# Substitutions in a minibinder against a Methanoculleus hydrogenase maturation protease

The binder covers a surface of the Methanoculleus hydrogenase maturation protease where a helix near the C-terminus lies beside several β-strands. Valine, isoleucine, leucine and phenylalanine side chains make much of this surface nonpolar, with charged residues around it.

Target sequence: MFVGVGNRMWGDDGIGSVLLDSIKDHVRHAIDAGITPEEYTGIIKRFDPSVIVFLDAVDWGADPGRITIVEREEVSWVRMGIHKISLEILMEYLQEETGADVFIIGIQPAVVAQSSGLSPESSQAVRHCAGVILSLLDRENL

Starting binder, 76 residues: PPSFDPDYPRRQPFFVLSFFLPPIDPGDPEANRAELARRKAEYDARVAGVKDPARRARLLQLGDEMQAYVLAEIDQ

The two are predicted to dock like this:
């Protein structure tokens, strides 16, 4: 299950939502949670997922457009964006309630400002990330 | 670095992703090829430790396929 997080109106804070858009038609379960992922806990629990993947902009001081996978236990060890603490609490709650493995696929943002689109670095990273995810899911029949 | 265990089928897709998803630098294709080659070698070393021969063979094939996909993206 994939859950996109972010604000589409704030430049690269929209990374998670745009990445979700790129894959949602090709995955079994996708949620565009926007800025309120905590409102979707009931829906997520009803799907009874074995794996939950959050898609989000993650600031860990890397070059813009860099991509990482963050395990739930690692969230406290990395420097993340504005909503890190609430997402960490949400991830712990969902793991406890569903027994699912919970991860973040994070992309380092370049520009977080009022804007209707992603920076070039973030847009390229979103395309690469979506392509790799979909290629793997196709080969694994997921 | 992700600590996924390739012997647990539920986590297998994310084990694979952890090697092929990061990193892309759109301005430096030679660096991308070198990094991909290094990650592929590490992936193969981890897969060599998988005890089930059928799963090991499948993971080796999958690694080759994912490397080819990412390399094609770098070369476009």
């Amino acid at each position: 299950m994939f859950v996109g997080v972010g604000n589409r109106m704030w430049g690269d804070d929209g990374i998670g939502s745009v990445l979700l858009d790129s894959i949602k038609d090709h995955v079994r379960h996708a949620i565009d949670a926007g800025i309120t992922p905590e409102e979707y806990t009931g829906i997520i629990k009803r799907f009874d997922p074995s794996v939950i993947v959050f898609l989000d902009a993650v600031d860990w001081g890397a070059d813009p457009g860099r991509i990482t996978i963050v395990e739930r236990e690692e969230v406290s060890w990395v420097r993340m964006g504005i909503h890190k603490i609430s997402l960490e609490i949400l991830m712990e709650y969902l793991q406890e309630e569903t027994g699912a493995d919970v991860f973040i696929i994070g992309i380092q943002p370049a520009v977080v400002a009022q804007s209707s689109g992603l920076s070039p670095e973030s847009s390229q990273a979103v395309r690469h990330c979506a392509g790799v995810i979909l290629s793997l899911l196709d080969r694994e029949n997921l | 670095p992700p600590s996924f265990d390739p012997d647990y089928p539920r986590r297998q897709p994310f084990f694979v992703l952890s090697f092929f998803l990061p990193p892309i630098d759109p301005g430096d294709p030679e660096a991308n090829r070198a990094e991909l080659a290094r990650r592929k070698a590490e992936y193969d070393a981890r897969v060599a430790g998988v005890k089930d021969p059928a799963r090991r063979a499948r993971l080796l094939q999958l690694g080759d396929e994912m490397q080819a996909y990412v390399l094609a993206e770098i070369d476009q």

The binder meets the target through its N-terminal loop, helix 1, the loop that follows, and helix 3. Every structure and outcome here comes from prediction, and none from a binding measurement. Each design is made from, and compared with, the best one so far, called the parent sequence.

## 1. P1->M + F14->A + A48->K

Binder F14, in helix 1, rests against target V51, V53 and F103, while binder P1 and A48 have no stable contact. Together the substitutions are predicted to be harmless, and the parent sequence stays.

A14 retains only target F103, which binder L17 now also reaches. Binder R10 and R11 lose their salt bridges to target D101. The large ring at position 14 appears dispensable, perhaps because L17 partly covers for it.

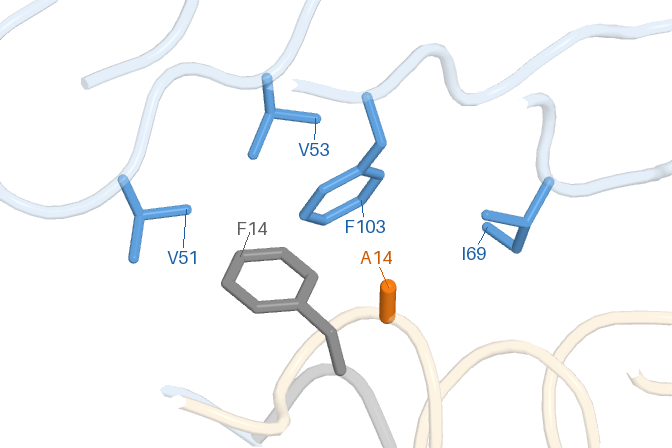
F14->A beside target V51, V53 and F103, with the old side chain gray, the new one orange and target residues blue. Here and below, any dashes link polar atoms that lie close in one sampled model; the text counts only contacts that most of the models share.

## 2. P2->K + F4->R + Y69->W

In the binder's N-terminal loop, P2 touches target I69, and F4 touches target I69, E71 and F103. Binder Y69, in helix 3, lies against target G131, V132 and S135 and hydrogen bonds to the G131 backbone. Predicted affinity is lower, and the design is dropped.

The binder has no reliable placement. Positive charges may suit the nonpolar strands poorly, or tryptophan may crowd the target helix, but these effects cannot be separated.

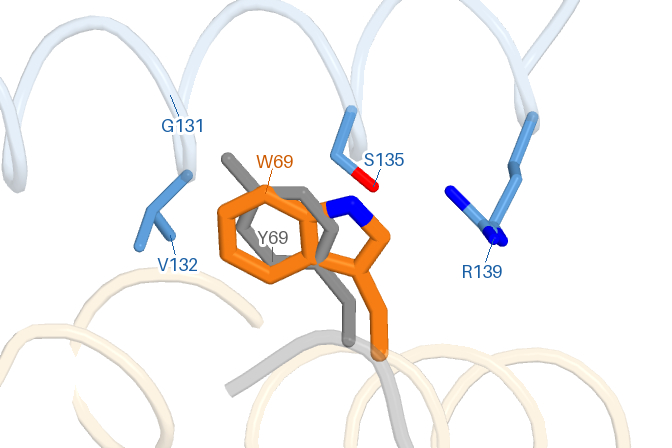
Y69->W beside target G131, V132, S135 and R139.

## 3. F14->N + P22->M

Binder F14 covers target V51, V53 and F103, and binder P22, in the loop after helix 1, only grazes target I67. The pair is predicted to be very helpful, and this design becomes the parent sequence.

N14 hydrogen bonds to target E71 while staying against F103. The backbones of binder M22 and F20 hydrogen bond to target H128, and binder L17 and M66 gain contacts with target F103 and V132, respectively. Asparagine may suit the polar edge of the patch, and replacing proline frees a backbone NH and may let the loop settle. Either substitution could supply the gain.

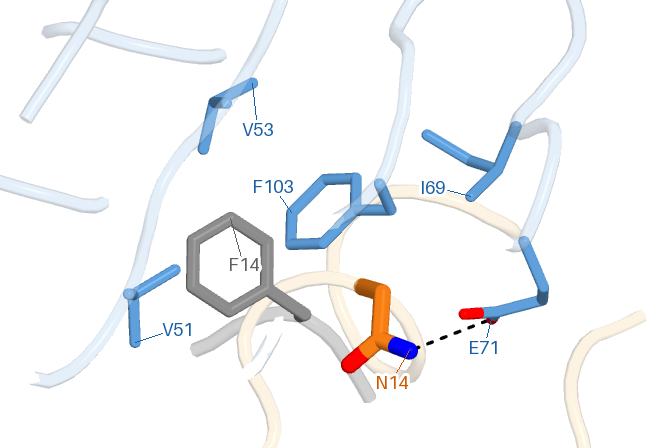
F14->N among target V51, V53, E71 and F103.

## 4. L21->R

Binder L21, just after helix 1, sits between the target's strands and helix, touching I67, I105, C129 and V132. With arginine, predicted affinity is far lower, so leucine stays.

No dependable bound structure emerges. A likely cause is the cost of burying a long, charged side chain in a nonpolar pocket.

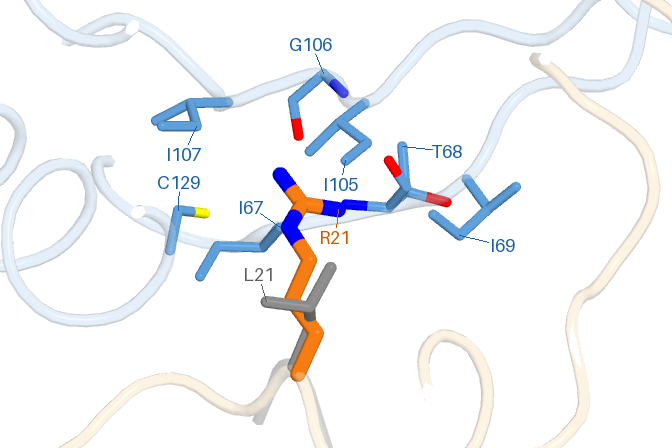
L21->R laid onto the parent's pose, near target I67, I69, I105 and C129.

## 5. R58->Q

Binder R58, in helix 3, forms a salt bridge with target E140. The substitution is predicted to be harmless, though it is not carried forward.

Q58 makes no lasting contact with the target. The bridge seems to contribute little, as is common for charge pairs that compete with water.

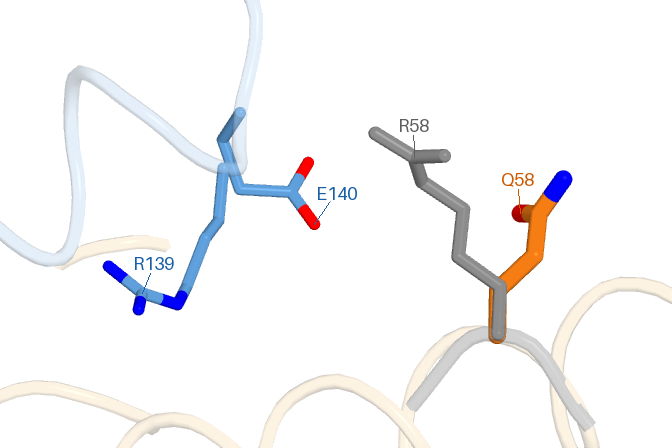
R58->Q beside target R139 and E140.

## 6. L21->K

Lysine replaces the binder leucine that nestles among target I67, I105, C129 and V132. This is predicted to be very harmful, and the parent sequence is retained.

The binder's position becomes uncertain. Lysine is slimmer than arginine but also charged, which supports the inference that this pocket cannot compensate a charge for losing its water.

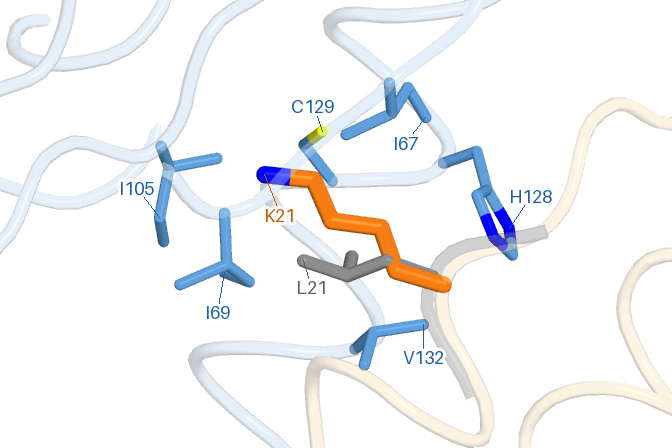
L21->K laid onto the parent's pose, near target I67, I105, C129 and V132.

## 7. L17->F + Y69->F + E73->N

Binder L17, in helix 1, contacts target F103, I133 and L136. In binder helix 3, Y69 covers target G131, V132 and S135, and E73 hydrogen bonds to target H128. Predicted affinity is much lower, and none of the substitutions is kept.

The complex is too uncertain to read new contacts from. Phenylalanine may fit poorly at position 17, the shorter asparagine may miss target H128, or the tyrosine hydroxyl may matter.

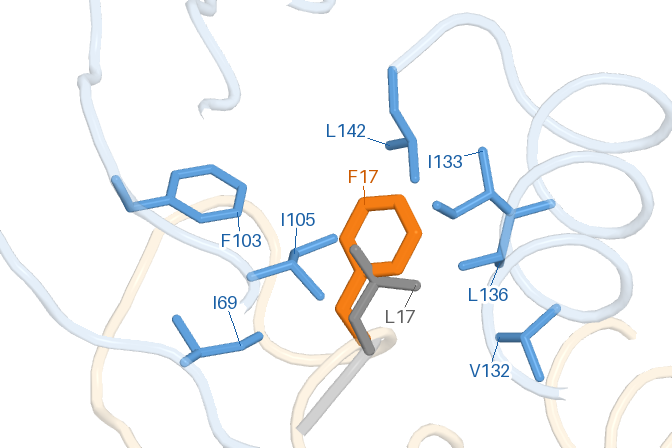
L17->F among target F103, V132, I133 and L136.

## 8. L21->V

A smaller nonpolar residue replaces binder L21 against target I67, I105, C129 and V132. The substitution is predicted to be strongly harmful and is discarded.

V21 still touches target I67, C129 and V132 but misses I105. Binder N14 loses its hydrogen bond to target E71, while binder Q12 gains one to target E140. Nonpolar character alone seems insufficient: valine is shorter and branches closer to the backbone, so it probably fills the pocket less well.

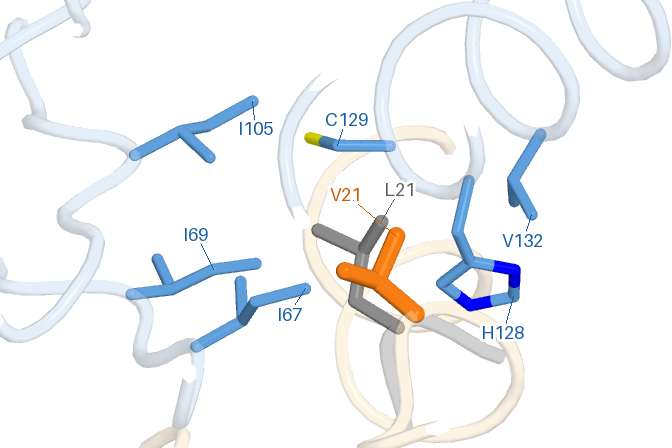
L21->V among target I67, I105, C129 and V132.

## 9. Y8->R + S18->D + E73->T

Binder Y8, in the N-terminal loop, brushes target D101, and binder S18, in helix 1, brushes target I69. Binder E73 hydrogen bonds to target H128. The combination has far lower predicted affinity and is set aside.

No trustworthy arrangement is found. Aspartate beside a nonpolar isoleucine and loss of the histidine's partner are plausible costs, although the arginine could also contribute.

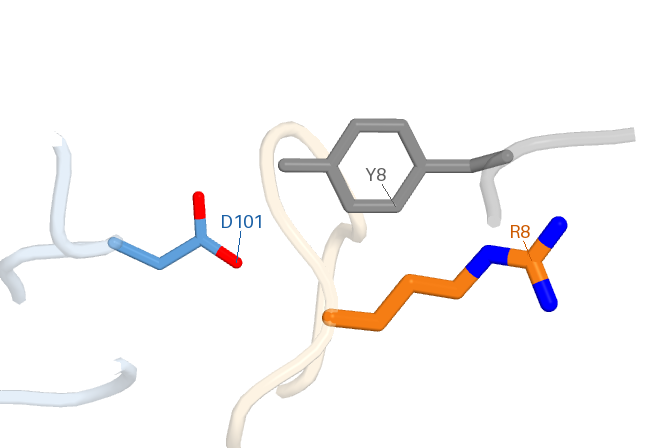
Y8->R laid onto the parent's pose, near target D101.

## 10. L21->Y + R58->E

Binder L21 occupies the pocket of target I67, I105, C129 and V132, and binder R58 pairs with target E140. These substitutions are predicted to be very harmful, leaving the parent sequence in place.

The prediction does not settle on a binding mode. Given the other results at position 21, an oversized tyrosine is the main suspect, but E58 could also repel target E140 in a way that glutamine would not.

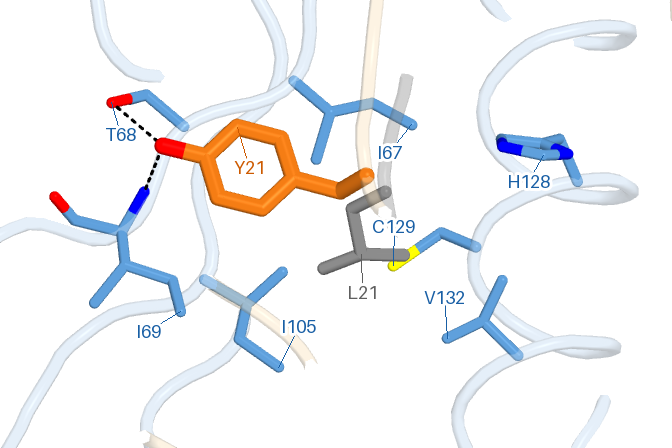
L21->Y among target I67, I105, C129 and V132.

## 11. L17->K + F20->L + P23->D

Binder L17 lies against target F103, I133 and L136. The backbone of binder F20 bonds to target H128, and binder loop residue P23 touches target R66. Predicted affinity is far lower, so the design is dropped.

New contacts cannot be assigned with confidence. Lysine in the nonpolar surroundings of position 17 is a likely cause, though it is not tested alone.

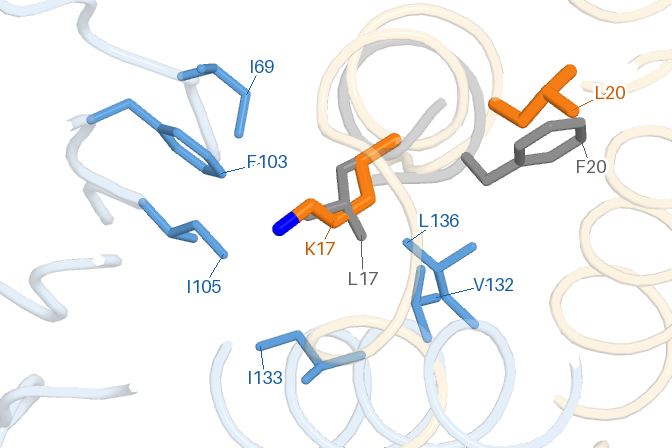
L17->K + F20->L laid onto the parent's pose, near target F103, V132, I133 and L136.

## 12. R10->K + P13->N

Binder R10, in the N-terminal loop, hydrogen bonds to the target G99 backbone and forms a salt bridge with D101. Binder P13, in helix 1, touches target V51 and F103. Predicted affinity is essentially unchanged, and the parent sequence stays.

K10 only skims target G99 and D101, N13 rests on target L136, and binder N14 loses its bond to target E71. This region appears adaptable, though the contacts do not explain why the losses cost so little.

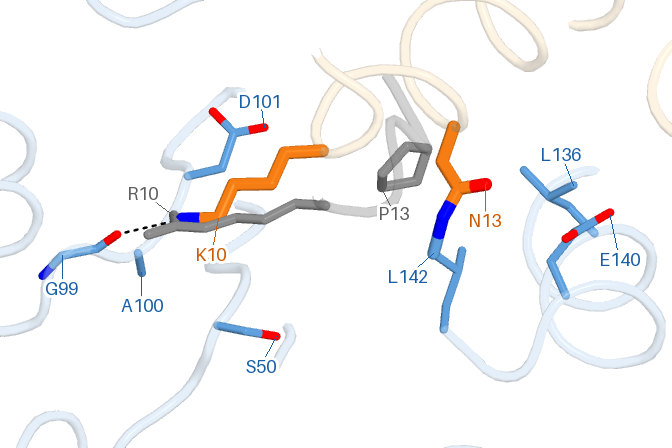
R10->K + P13->N near target G99, D101 and L136.

## 13. P23->L

Binder P23, in the loop after helix 1, leans on target R66. Leucine is predicted to be helpful and enters the parent sequence.

L23 touches target G65 as well as R66, and neighboring binder I24 gains a contact with target Q124. A longer side chain, or a backbone released from proline's constraint, probably lets the loop lie more closely along the target.

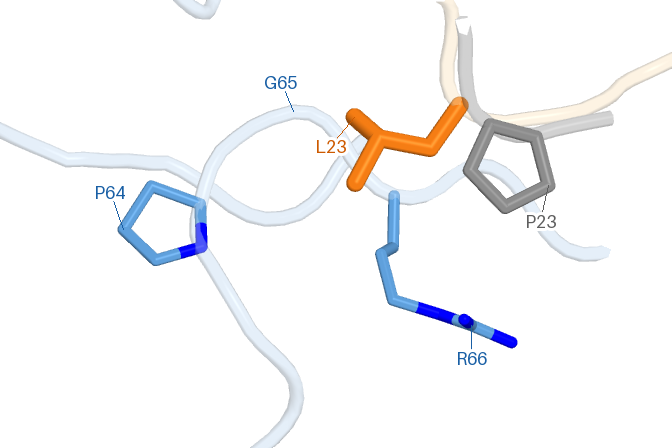
P23->L beside target P64, G65 and R66.

## 14. L23->Q

The binder's new L23 lies across target G65 and R66. Glutamine here is predicted to be harmless, and leucine remains in the parent sequence.

Q23 keeps both contacts and adds a hydrogen bond to the target P64 backbone, and binder R39 is no longer close to the like charge of target R66. Neither change brings a clear benefit. Reach or backbone freedom seems to matter more here than nonpolar character.

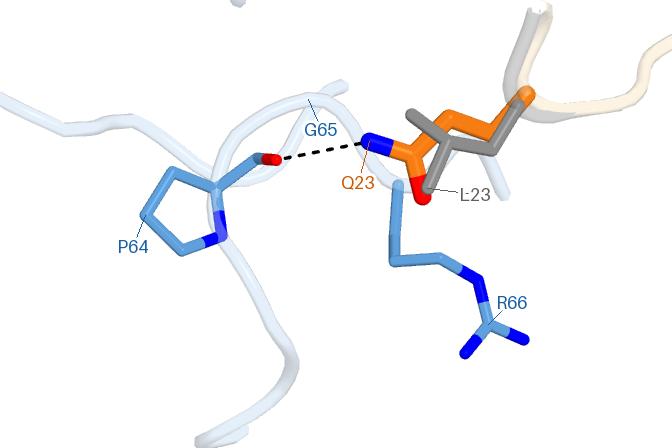
L23->Q beside target P64, G65 and R66.

## 15. Q12->R + L62->I

Binder Q12, just before helix 1, makes only glancing contact with target E140. Binder L62, in helix 3, sits against target L136, R139 and E140. Predicted affinity is lower, and neither substitution is kept.

R12 forms a salt bridge with target E140, but I62 scarcely reaches L136 and E140 and loses R139. Isoleucine's different branching may cost more in packing than the new charge pair returns.

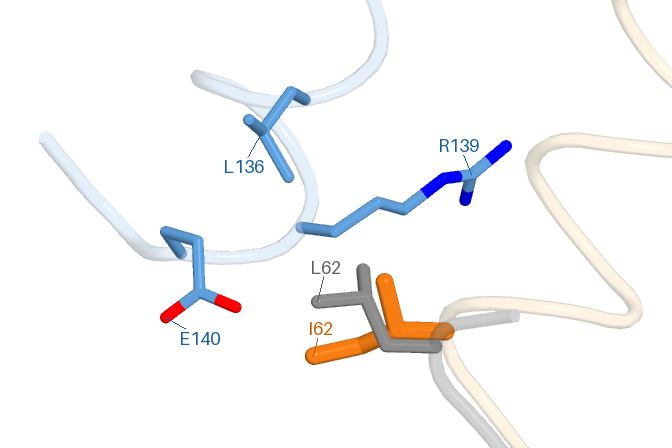
L62->I beside target L136, R139 and E140.

## 16. R11->K + S18->Y + M22->I

Binder R11, in the N-terminal loop, and S18 lightly touch target D101 and I69, respectively. The backbone of binder M22 bonds to target H128. Predicted affinity is higher, making this design the parent sequence.

K11 forms a salt bridge with target E140, Y18 lies against target I69, and I22 keeps the backbone bond. Binder Y8 settles on target D101, and binder E35 pairs with target R66. The gain may be shared among these changes. Binder L21 loses target I105, which suggests that this contact alone does not explain the valine result.

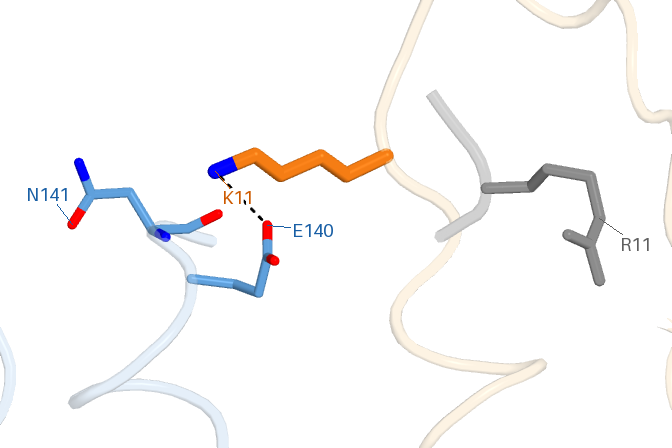
R11->K near target E140 and N141, with the old binder laid onto the new pose.

## 17. R10->N + L62->Y

Binder R10 hydrogen bonds to the backbones of target S50 and G99, and binder L62 contacts target L136, R139 and E140. The pair is predicted to be harmful and is not carried forward.

N10 only grazes target D101, and Y62 retains just target R139. Both designs that replace L62 weaken its contact with target L136 and fare worse, hinting that leucine's shape matters, but each includes a second substitution.

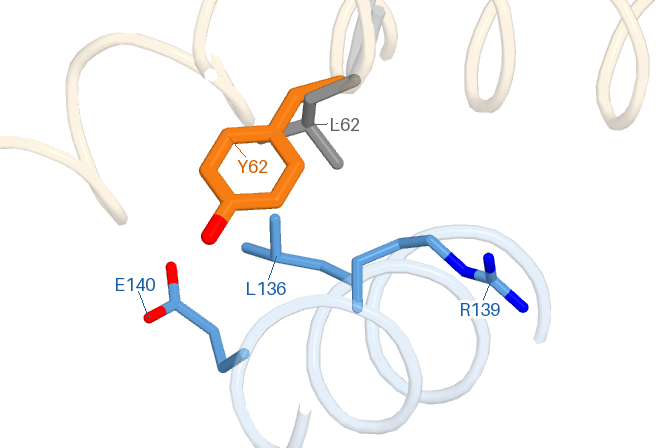
L62->Y beside target L136, R139 and E140.

## 18. P2->N

Binder P2, near the N-terminus, rests on target I69. Asparagine gives lower predicted affinity, so proline stays.

N2 instead makes a backbone hydrogen bond to target W77. Binder Y8 loses its hydrogen bond and packing with target D101, and binder K11 loses its packing against target E140. Proline's rigidity and nonpolar ring may hold the loop where those contacts can form.

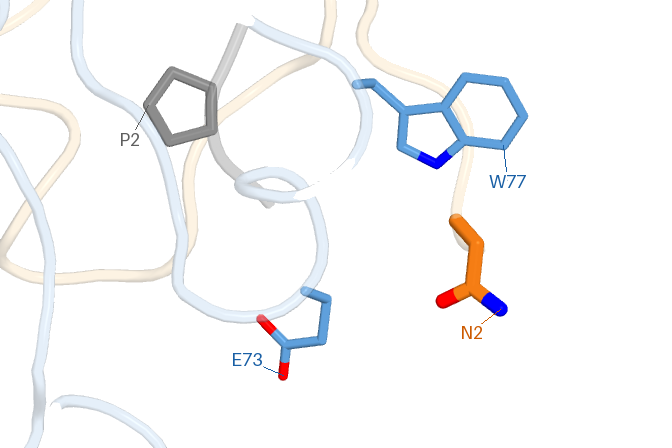
P2->N near target E73 and W77, with the old binder laid onto the new pose.

## The resulting binder

The best design overall is design 16: PPSFDPDYPRKQPNFVLYFFLILIDPGDPEANRAELARRKAEYDARVAGVKDPARRARLLQLGDEMQAYVLAEIDQ

It differs from the start by R11->K + F14->N + S18->Y + P22->I + P23->L. Its predicted affinity is far higher than the starting binder's, and its interface is modelled with confidence.

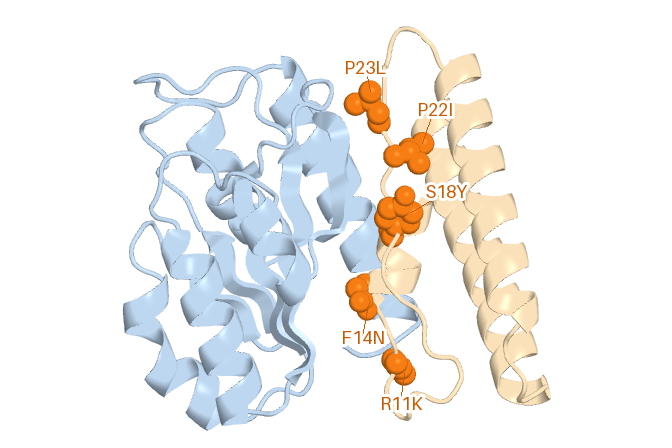
The final complex, with the target pale blue, the binder pale orange and side chains that differ from the start as orange spheres.

## What the target wants from a binder

The predictions favor a closely fitted nonpolar center. The clearest case is binder L21, against target I67, C129 and V132, where charged residues and the smaller valine each fare much worse, as does a design containing tyrosine. Leucine also appears preferred at binder positions 17 and 62, both touching target L136, although that evidence comes from combined substitutions.

In the loop after helix 1, the favored designs lack proline at binder positions 22 and 23. Methionine or isoleucine at 22 allows a backbone hydrogen bond to target H128, and leucine or glutamine at 23 covers target G65 and R66. At binder position 2, however, proline is favored over asparagine.

Around the center, the best design pairs binder N14 with target E71, Y18 with target I69 and K11 with target E140. It also keeps binder Y69 on the target helix and binder E73 against target H128, though none of these residues is tested alone. The predictions argue against burying charge, reshaping the central leucines or trading packing for a peripheral salt bridge.